Tuning a minibinder against an archaeal LSM protein

The target was an LSM domain-containing protein from Methanobrevibacter, a member of a family known for forming RNA-binding rings. The binder was a helical miniprotein of 91 residues.

Target sequence: MENREFEVNEQFLAFKGKKVLVGLRNDVEVIGTLIAIDNYLNSIIEEQDGKIQSLKGGEVNYIVLEED

Starting binder: SNYSLFELGELLEEAEGFSEEELKILIREFKDAAYRNSYLFTRSEFEEPKKIIKELDKAADAGNPSEIIIELLKQLFDLLEEAMEKAEANQ

Predicted complex (target, then binder):
Amino acid sequence: MENREFEVNEQFLAFKGKKVLVGLRNDVEVIGTLIAIDNYLNSIIEEQDGKIQSLKGGEVNYIVLEED
Amino acid sequence: SNYSLFELGELLEEAEGFSEEELKILIREFKDAAYRNSYLFTRSEFEEPKKIIKELDKAADAGNPSEIIIELLKQLFDLLEEAMEKAEANQ
Repeated sequence: MENREFEVNEQFLAFKGKKVLVGLRNDVEVIGTLIAIDNYLNSIIEEQDGKIQSLKGGEVNYIVLEED
Repeated sequence: SNYSLFELGELLEEAEGFSEEELKILIREFKDAAYRNSYLFTRSEFEEPKKIIKELDKAADAGNPSEIIIELLKQLFDLLEEAMEKAEANQ
């Protein structure tokens, strides 16, 4: 059901402002600060060097918090 | 479809009787469950689920016996269940 998908995706909204690792469908991983994210997992990541990267939610497999 | 972890556990109990195609579908459902629950893990904690997911894909592609696939699914299930229990205990 779509409600179950939105509930799980909503949990990822709490990661805004935190350092994350995002795993993409093509096995590429992006690490950085989660600047913005929506319920579809469309997101904007700021990498350590200041580069801004926009990710489409349909390409995202997972998002986990980066440990210290 | 988005099966709950409880529903996936029930399907896993029946998996010995699944065809090869049904096992591939079950693998996809478990991968989806691991991904949508990835928020329960840190980066280091998610390494083992990632490893199991890759082993599942390899086993399915190689046509490995169903017992090997079911064992990997049980390992993944246990990690997901443990993460959910830990998250509930920390509420």

The site spanned a target helix bearing Gln11, Phe12 and Phe15 and a strand running from Asn61 to Leu65, with acidic residues nearby. The binder met it mainly with its second and third helices and the loop between them. All structures and outcomes here were computed, not measured in an assay. A script chose the mutations, and each trial was built on and compared with the current lead, the best design up to that point.

In trial 1, swapping in Y39G left a weaker predicted binder. The binder's Tyr39 had rested against the target's Gln11, Phe12 and Phe15. Glycine offered just a backbone hydrogen bond to Gln11, probably a poor trade for a ring covering that largely aromatic patch.

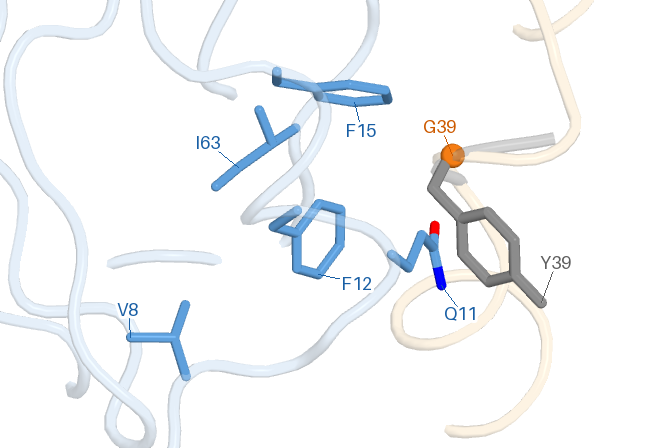
Y39G near the target's Gln11, Phe12 and Phe15, with the old side chain in gray, the new one in orange and target residues in blue. Throughout, dashed lines are the polar contacts of just the one model drawn; the text counts only contacts that most of the models share.

Trial 2, L40Y, yielded a binder predicted to grip less firmly. The binder's Leu40 had no stable contact with the target, and tyrosine only grazed the target's Gln11. Meanwhile the binder's Ser38 and Thr42 lost their packing against the target's Tyr62 and Glu67, so the ring may have disturbed its neighbors.

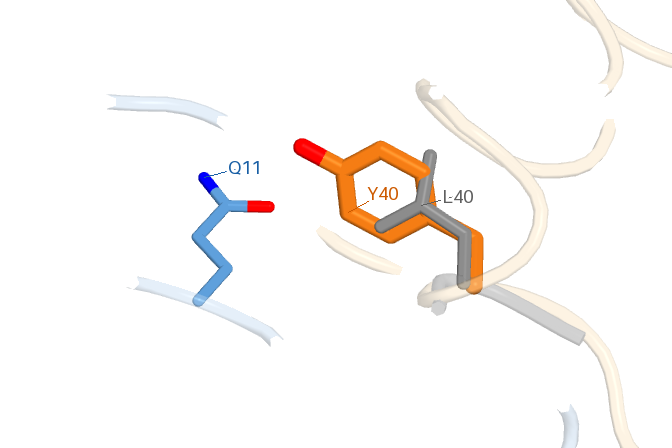
L40Y beside the target's Gln11.

In trial 3, F46L greatly destabilized the modelled complex. The binder's Phe46 had lain on the target's Tyr62 and Val64. With leucine there, the binder could not be placed reliably, perhaps because this design needed the larger side chain to cover the strand.

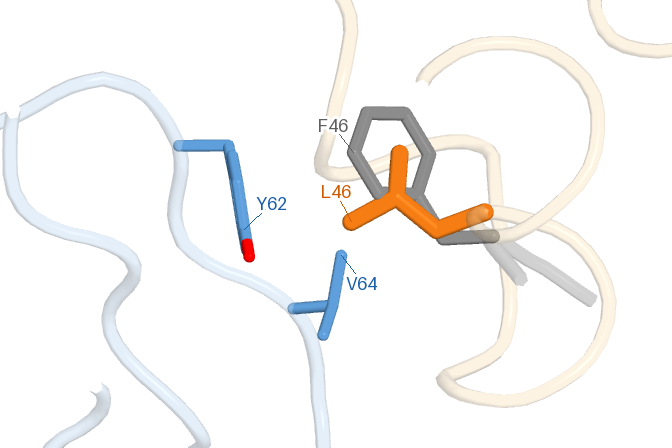
F46L with the target's Tyr62 and Val64.

Trial 4 set Y39G+E71D against the current lead, and the predicted advantage went to the lead. Glycine again traded the ring's packing for a backbone hydrogen bond to the target's Gln11. Binder position 71 made no lasting contact as either acid, so the missing tyrosine was the likelier cause.

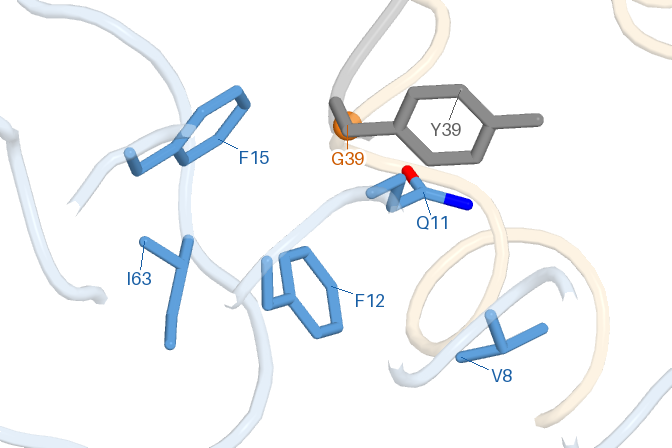
Y39G, from trial 4, facing the target's Gln11, Phe12 and Phe15.

For trial 5, I25N, the computed verdict was stabilizing, and this variant became the current lead. Neither isoleucine nor asparagine at this spot in the binder's second helix touched the target consistently, so the contacts did not explain the gain.

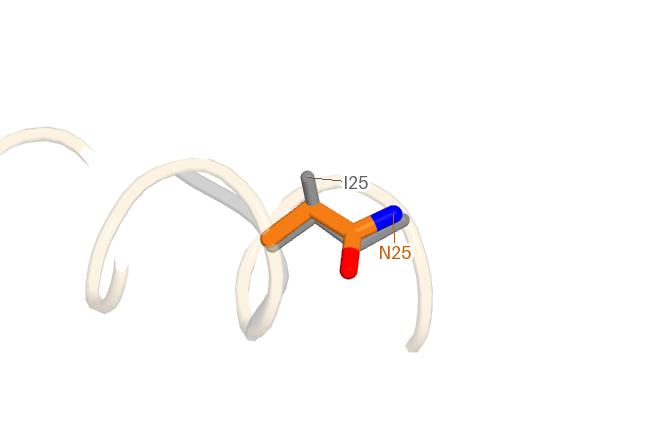
I25N, with no target residue close enough to draw.

Swapping in R43L in trial 6 weakened predicted binding. The binder's loop residue Arg43 had leaned on the target's Leu21 and Glu66 and formed a salt bridge with the latter. Leucine kept that packing and a backbone hydrogen bond to the target's Leu65, and even reached Val64. The added hydrophobic contact apparently could not replace the charge pair.

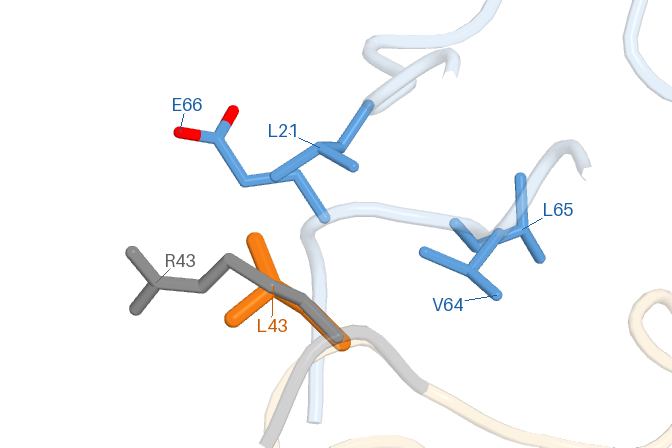
R43L among the target's Leu21, Val64, Leu65 and Glu66.

Trial 7 brought L40Y to the new lead and yielded a much looser predicted grip. The tyrosine found no steady partner, although the binder's Tyr39 gained packing against the target's Asn9. The contacts left the size of the drop unexplained.

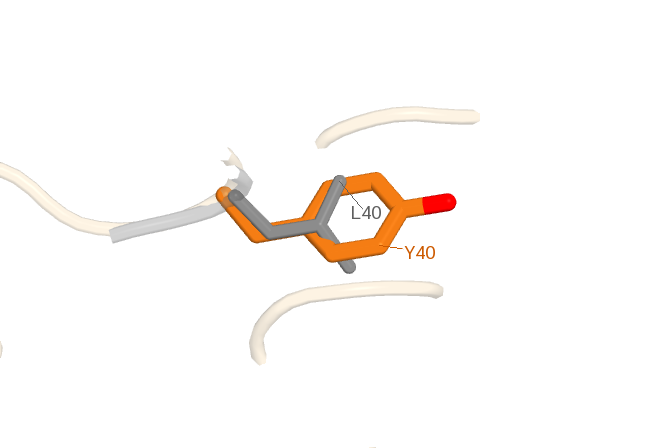
L40Y, with no target residue within drawing range.

In trial 8, F41N+F46L left the modelled complex about as stable as before, and the lead stayed. The binder's Phe41 had only brushed the target's Val64 and Leu65. In a shifted pose, asparagine hydrogen-bonded to the target's Gln11, touched Phe15 and made a backbone bond with Leu65, while the binder's Leu46 held on to the target's Tyr62 and Val64. The binder's Arg36 gained contacts, but its Ser38 lost hold of the strand. Leucine at 46 was thus tolerable here, though either F41N or the inherited I25N could have made the difference.

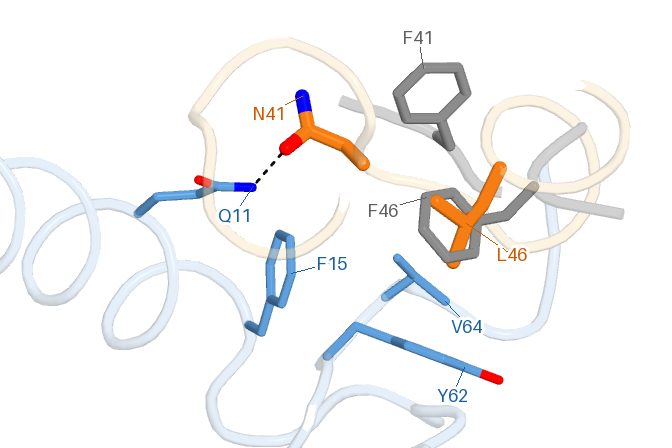
F41N+F46L with the target's Gln11, Phe15, Tyr62 and Val64.

Trial 9 matched R36E+F46K against the current lead, and the predicted advantage went to the variant, which took over with I25N still in place. The binder's Glu36 touched the target's Val8, as arginine had, and also Leu41. The binder's Lys46 kept the packing on the target's Tyr62 and Val64 and added a salt bridge to Glu29. Lysine plausibly suited the spot because its hydrocarbon stem could cover the strand while its charged tip reached the acid.

The pose also shifted, bringing the binder's Lys31 and Asp32 up to the target's Arg25, where Asp32 formed a salt bridge. The binder's Arg43 gave up its backbone bond to the target's Leu65. Neither mutation was tried alone, so the credit belonged to the pair.

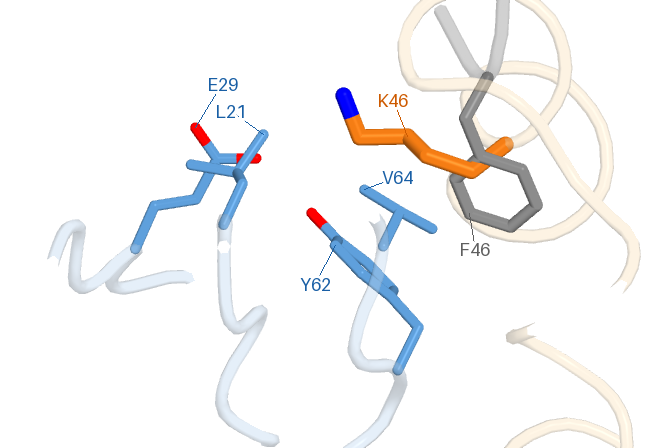
F46K with the target's Leu21, Glu29, Tyr62 and Val64.

The computed verdict on trial 10, K31Y, was strongly destabilizing. The binder's Lys31 had pressed against the target's Arg25 despite their like charges. Tyrosine removed that apparent repulsion, yet no dependable complex emerged. The ring may have been too bulky or rigid for this edge.

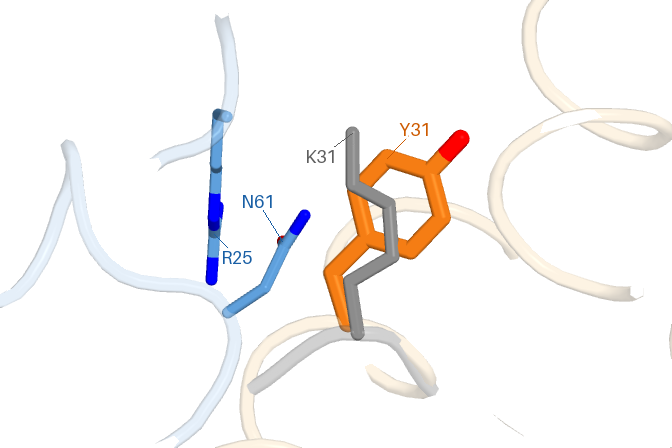
K31Y laid onto the earlier design's pose, near the target's Arg25 and Asn61.

In trial 11, swapping in Y35Q+R43Y left a far weaker predicted binder, with no trustworthy placement. In the lead, the binder's Tyr35 nestled among the target's Phe12, Leu41, Gly57 and Val60 through Ile63, hydrogen-bonding to the backbone of Leu41. Glutamine probably could not fill that pocket, and tyrosine at 43 could not form a salt bridge with the target's Glu66. Either loss might have been enough.

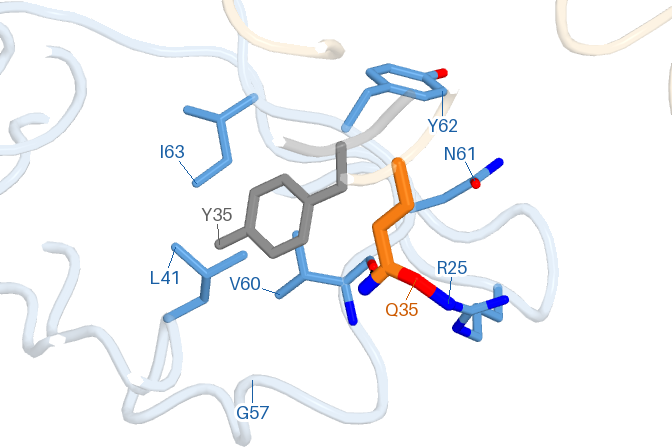
Y35Q amid the target's Leu41, Gly57, Val60, Asn61, Tyr62 and Ile63.

Trial 12, Y39R, yielded a binder expected to grip far less firmly. The ring on the target's Gln11, Phe12 and Phe15 was gone, and the binder's position became uncertain. Together with the glycine results, this suggested that the patch called for an uncharged, flat surface that a long side chain alone could not supply.

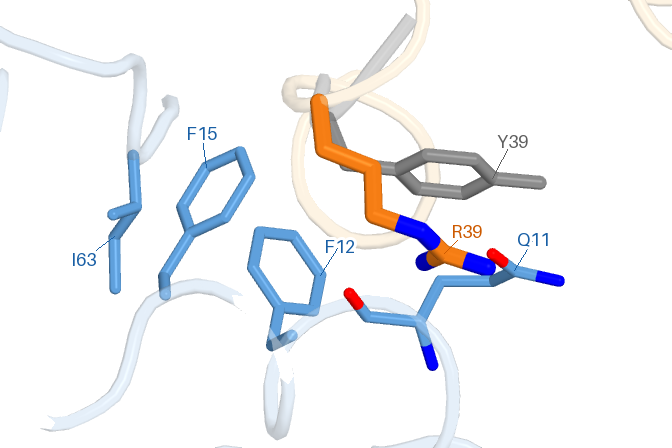
Y39R laid onto the earlier design's pose, by the target's Gln11, Phe12 and Phe15.

In trial 13, N25I+K46F sharply destabilized the modelled complex. Both mutations restored starting residues, leaving only R36E. Phenylalanine still covered the target's Tyr62 and Val64, but the salt bridge to Glu29 vanished, as did the contacts with Arg25. Binder position 25 again made no steady contact. R36E alone was evidently not enough, although the two reversions could not be separated.

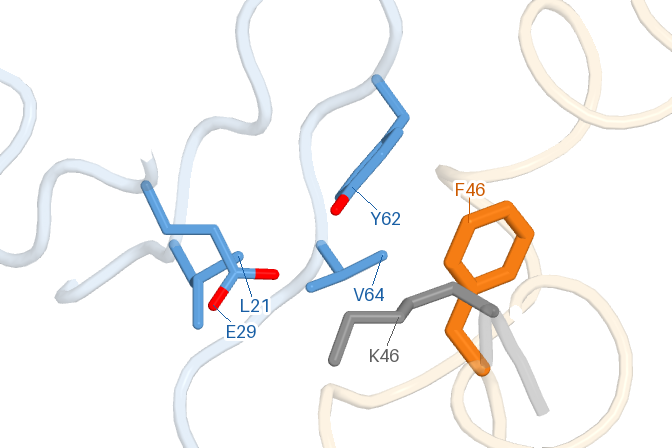
K46F with the target's Leu21, Glu29, Tyr62 and Val64.

Trial 14 pitted R43L against the current lead, and the predictions favored the lead by a wide margin. This time the leucine variant had no convincing pose. With its backbone bond to the target's Leu65 already gone, the binder's loop may have depended more heavily on the salt bridge to Glu66.

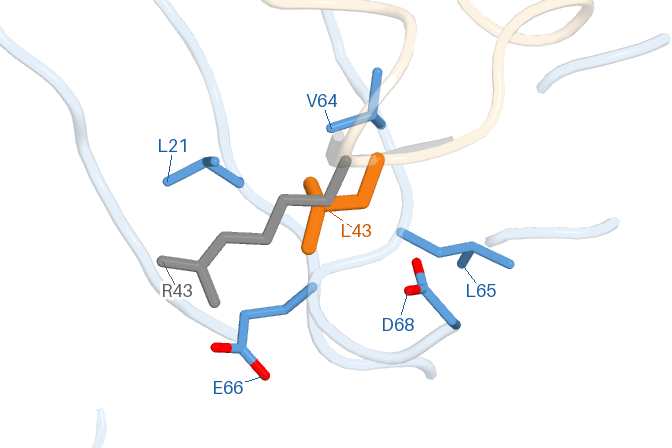
R43L laid onto the earlier design's pose, near the target's Leu21, Val64, Leu65 and Glu66.

For trial 15, Y39F+K46Y, the computed verdict was a large loss of stability. The binder's Phe39 kept tyrosine's contacts on the target helix, and its Tyr46 still lay on the target's Tyr62 and Val64. But the pose moved, and the links to the target's Glu29 and Arg25 disappeared. The resemblance to trial 13 pointed toward the loss of lysine, though a cost from the missing hydroxyl at 39 remained possible.

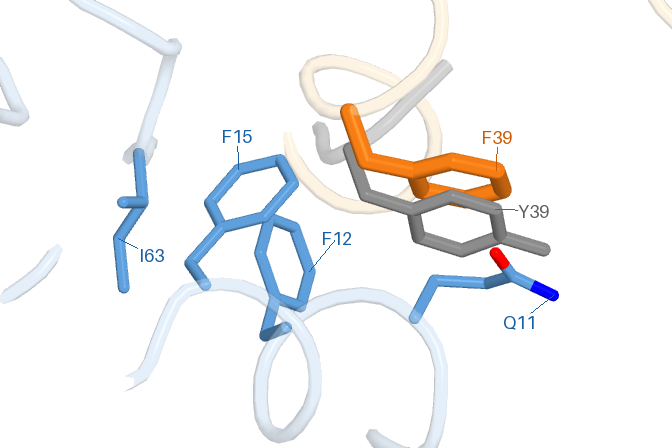
Y39F against the target's Gln11, Phe12 and Phe15.

Swapping in Y35W+K50L in trial 16 made predicted binding much weaker and left the binder's placement unresolved. Tryptophan may have overfilled the pocket that the binder's Tyr35 occupied, and it lacked tyrosine's hydroxyl. The binder's Lys50 had touched the target's Tyr62 and formed a salt bridge with Glu29, which leucine could not do. The blame could not be divided.

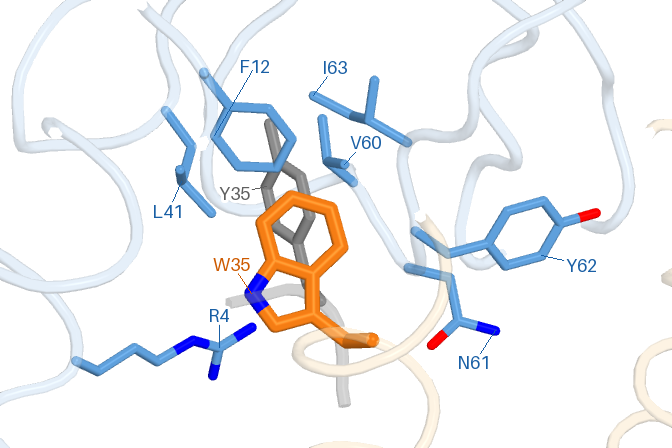
Y35W among the target's Phe12, Leu41, Val60, Asn61, Tyr62 and Ile63.

The best design overall was the one from trial 9, carrying I25N+R36E+F46K. It was predicted to bind far better than the start, with a confidently modelled interface.

Final binder: SNYSLFELGELLEEAEGFSEEELKNLIREFKDAAYENSYLFTRSEKEEPKKIIKELDKAADAGNPSEIIIELLKQLFDLLEEAMEKAEANQ

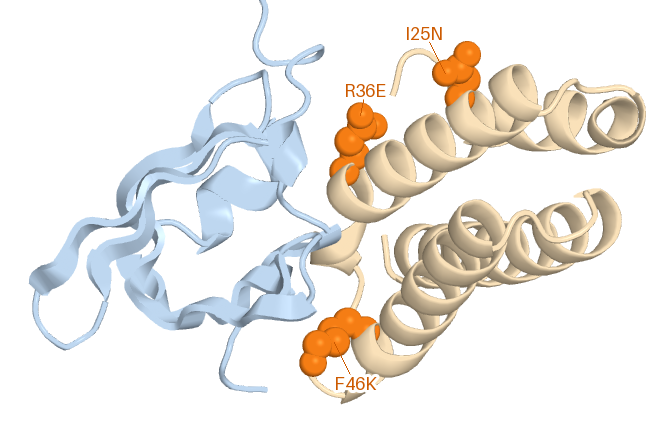
The whole final complex, with the target in pale blue, the binder in pale orange and the side chains that differ from the start as orange spheres.

Against this target, the predictions favored an aromatic center with charged edges. In the center, the binder's Tyr39 covered the target's Phe12 and Phe15, and its Tyr35 filled the pocket by the target's Leu41, though position 35 was only ever changed alongside another. The binder's small Ser38 hydrogen-bonded to the backbone of the target's Ile63.

At the edges, the predictions favored long, positive side chains facing the target's acids: the binder's Arg43 at Glu66, and its Lys46 and Lys50 at Glu29, their stems resting on the strands. The binder's Lys54 and Asp32, never varied, paired with the target's Asp27 and Arg25. The best design also kept Glu36, whose own contribution was not isolated, and Asn25, which helped without a steady contact. The predictions argued against glycine or arginine at binder position 39, tyrosine at 31 or 40, and trading the charges at 43 and 46 for uncharged side chains, even ones that kept the packing.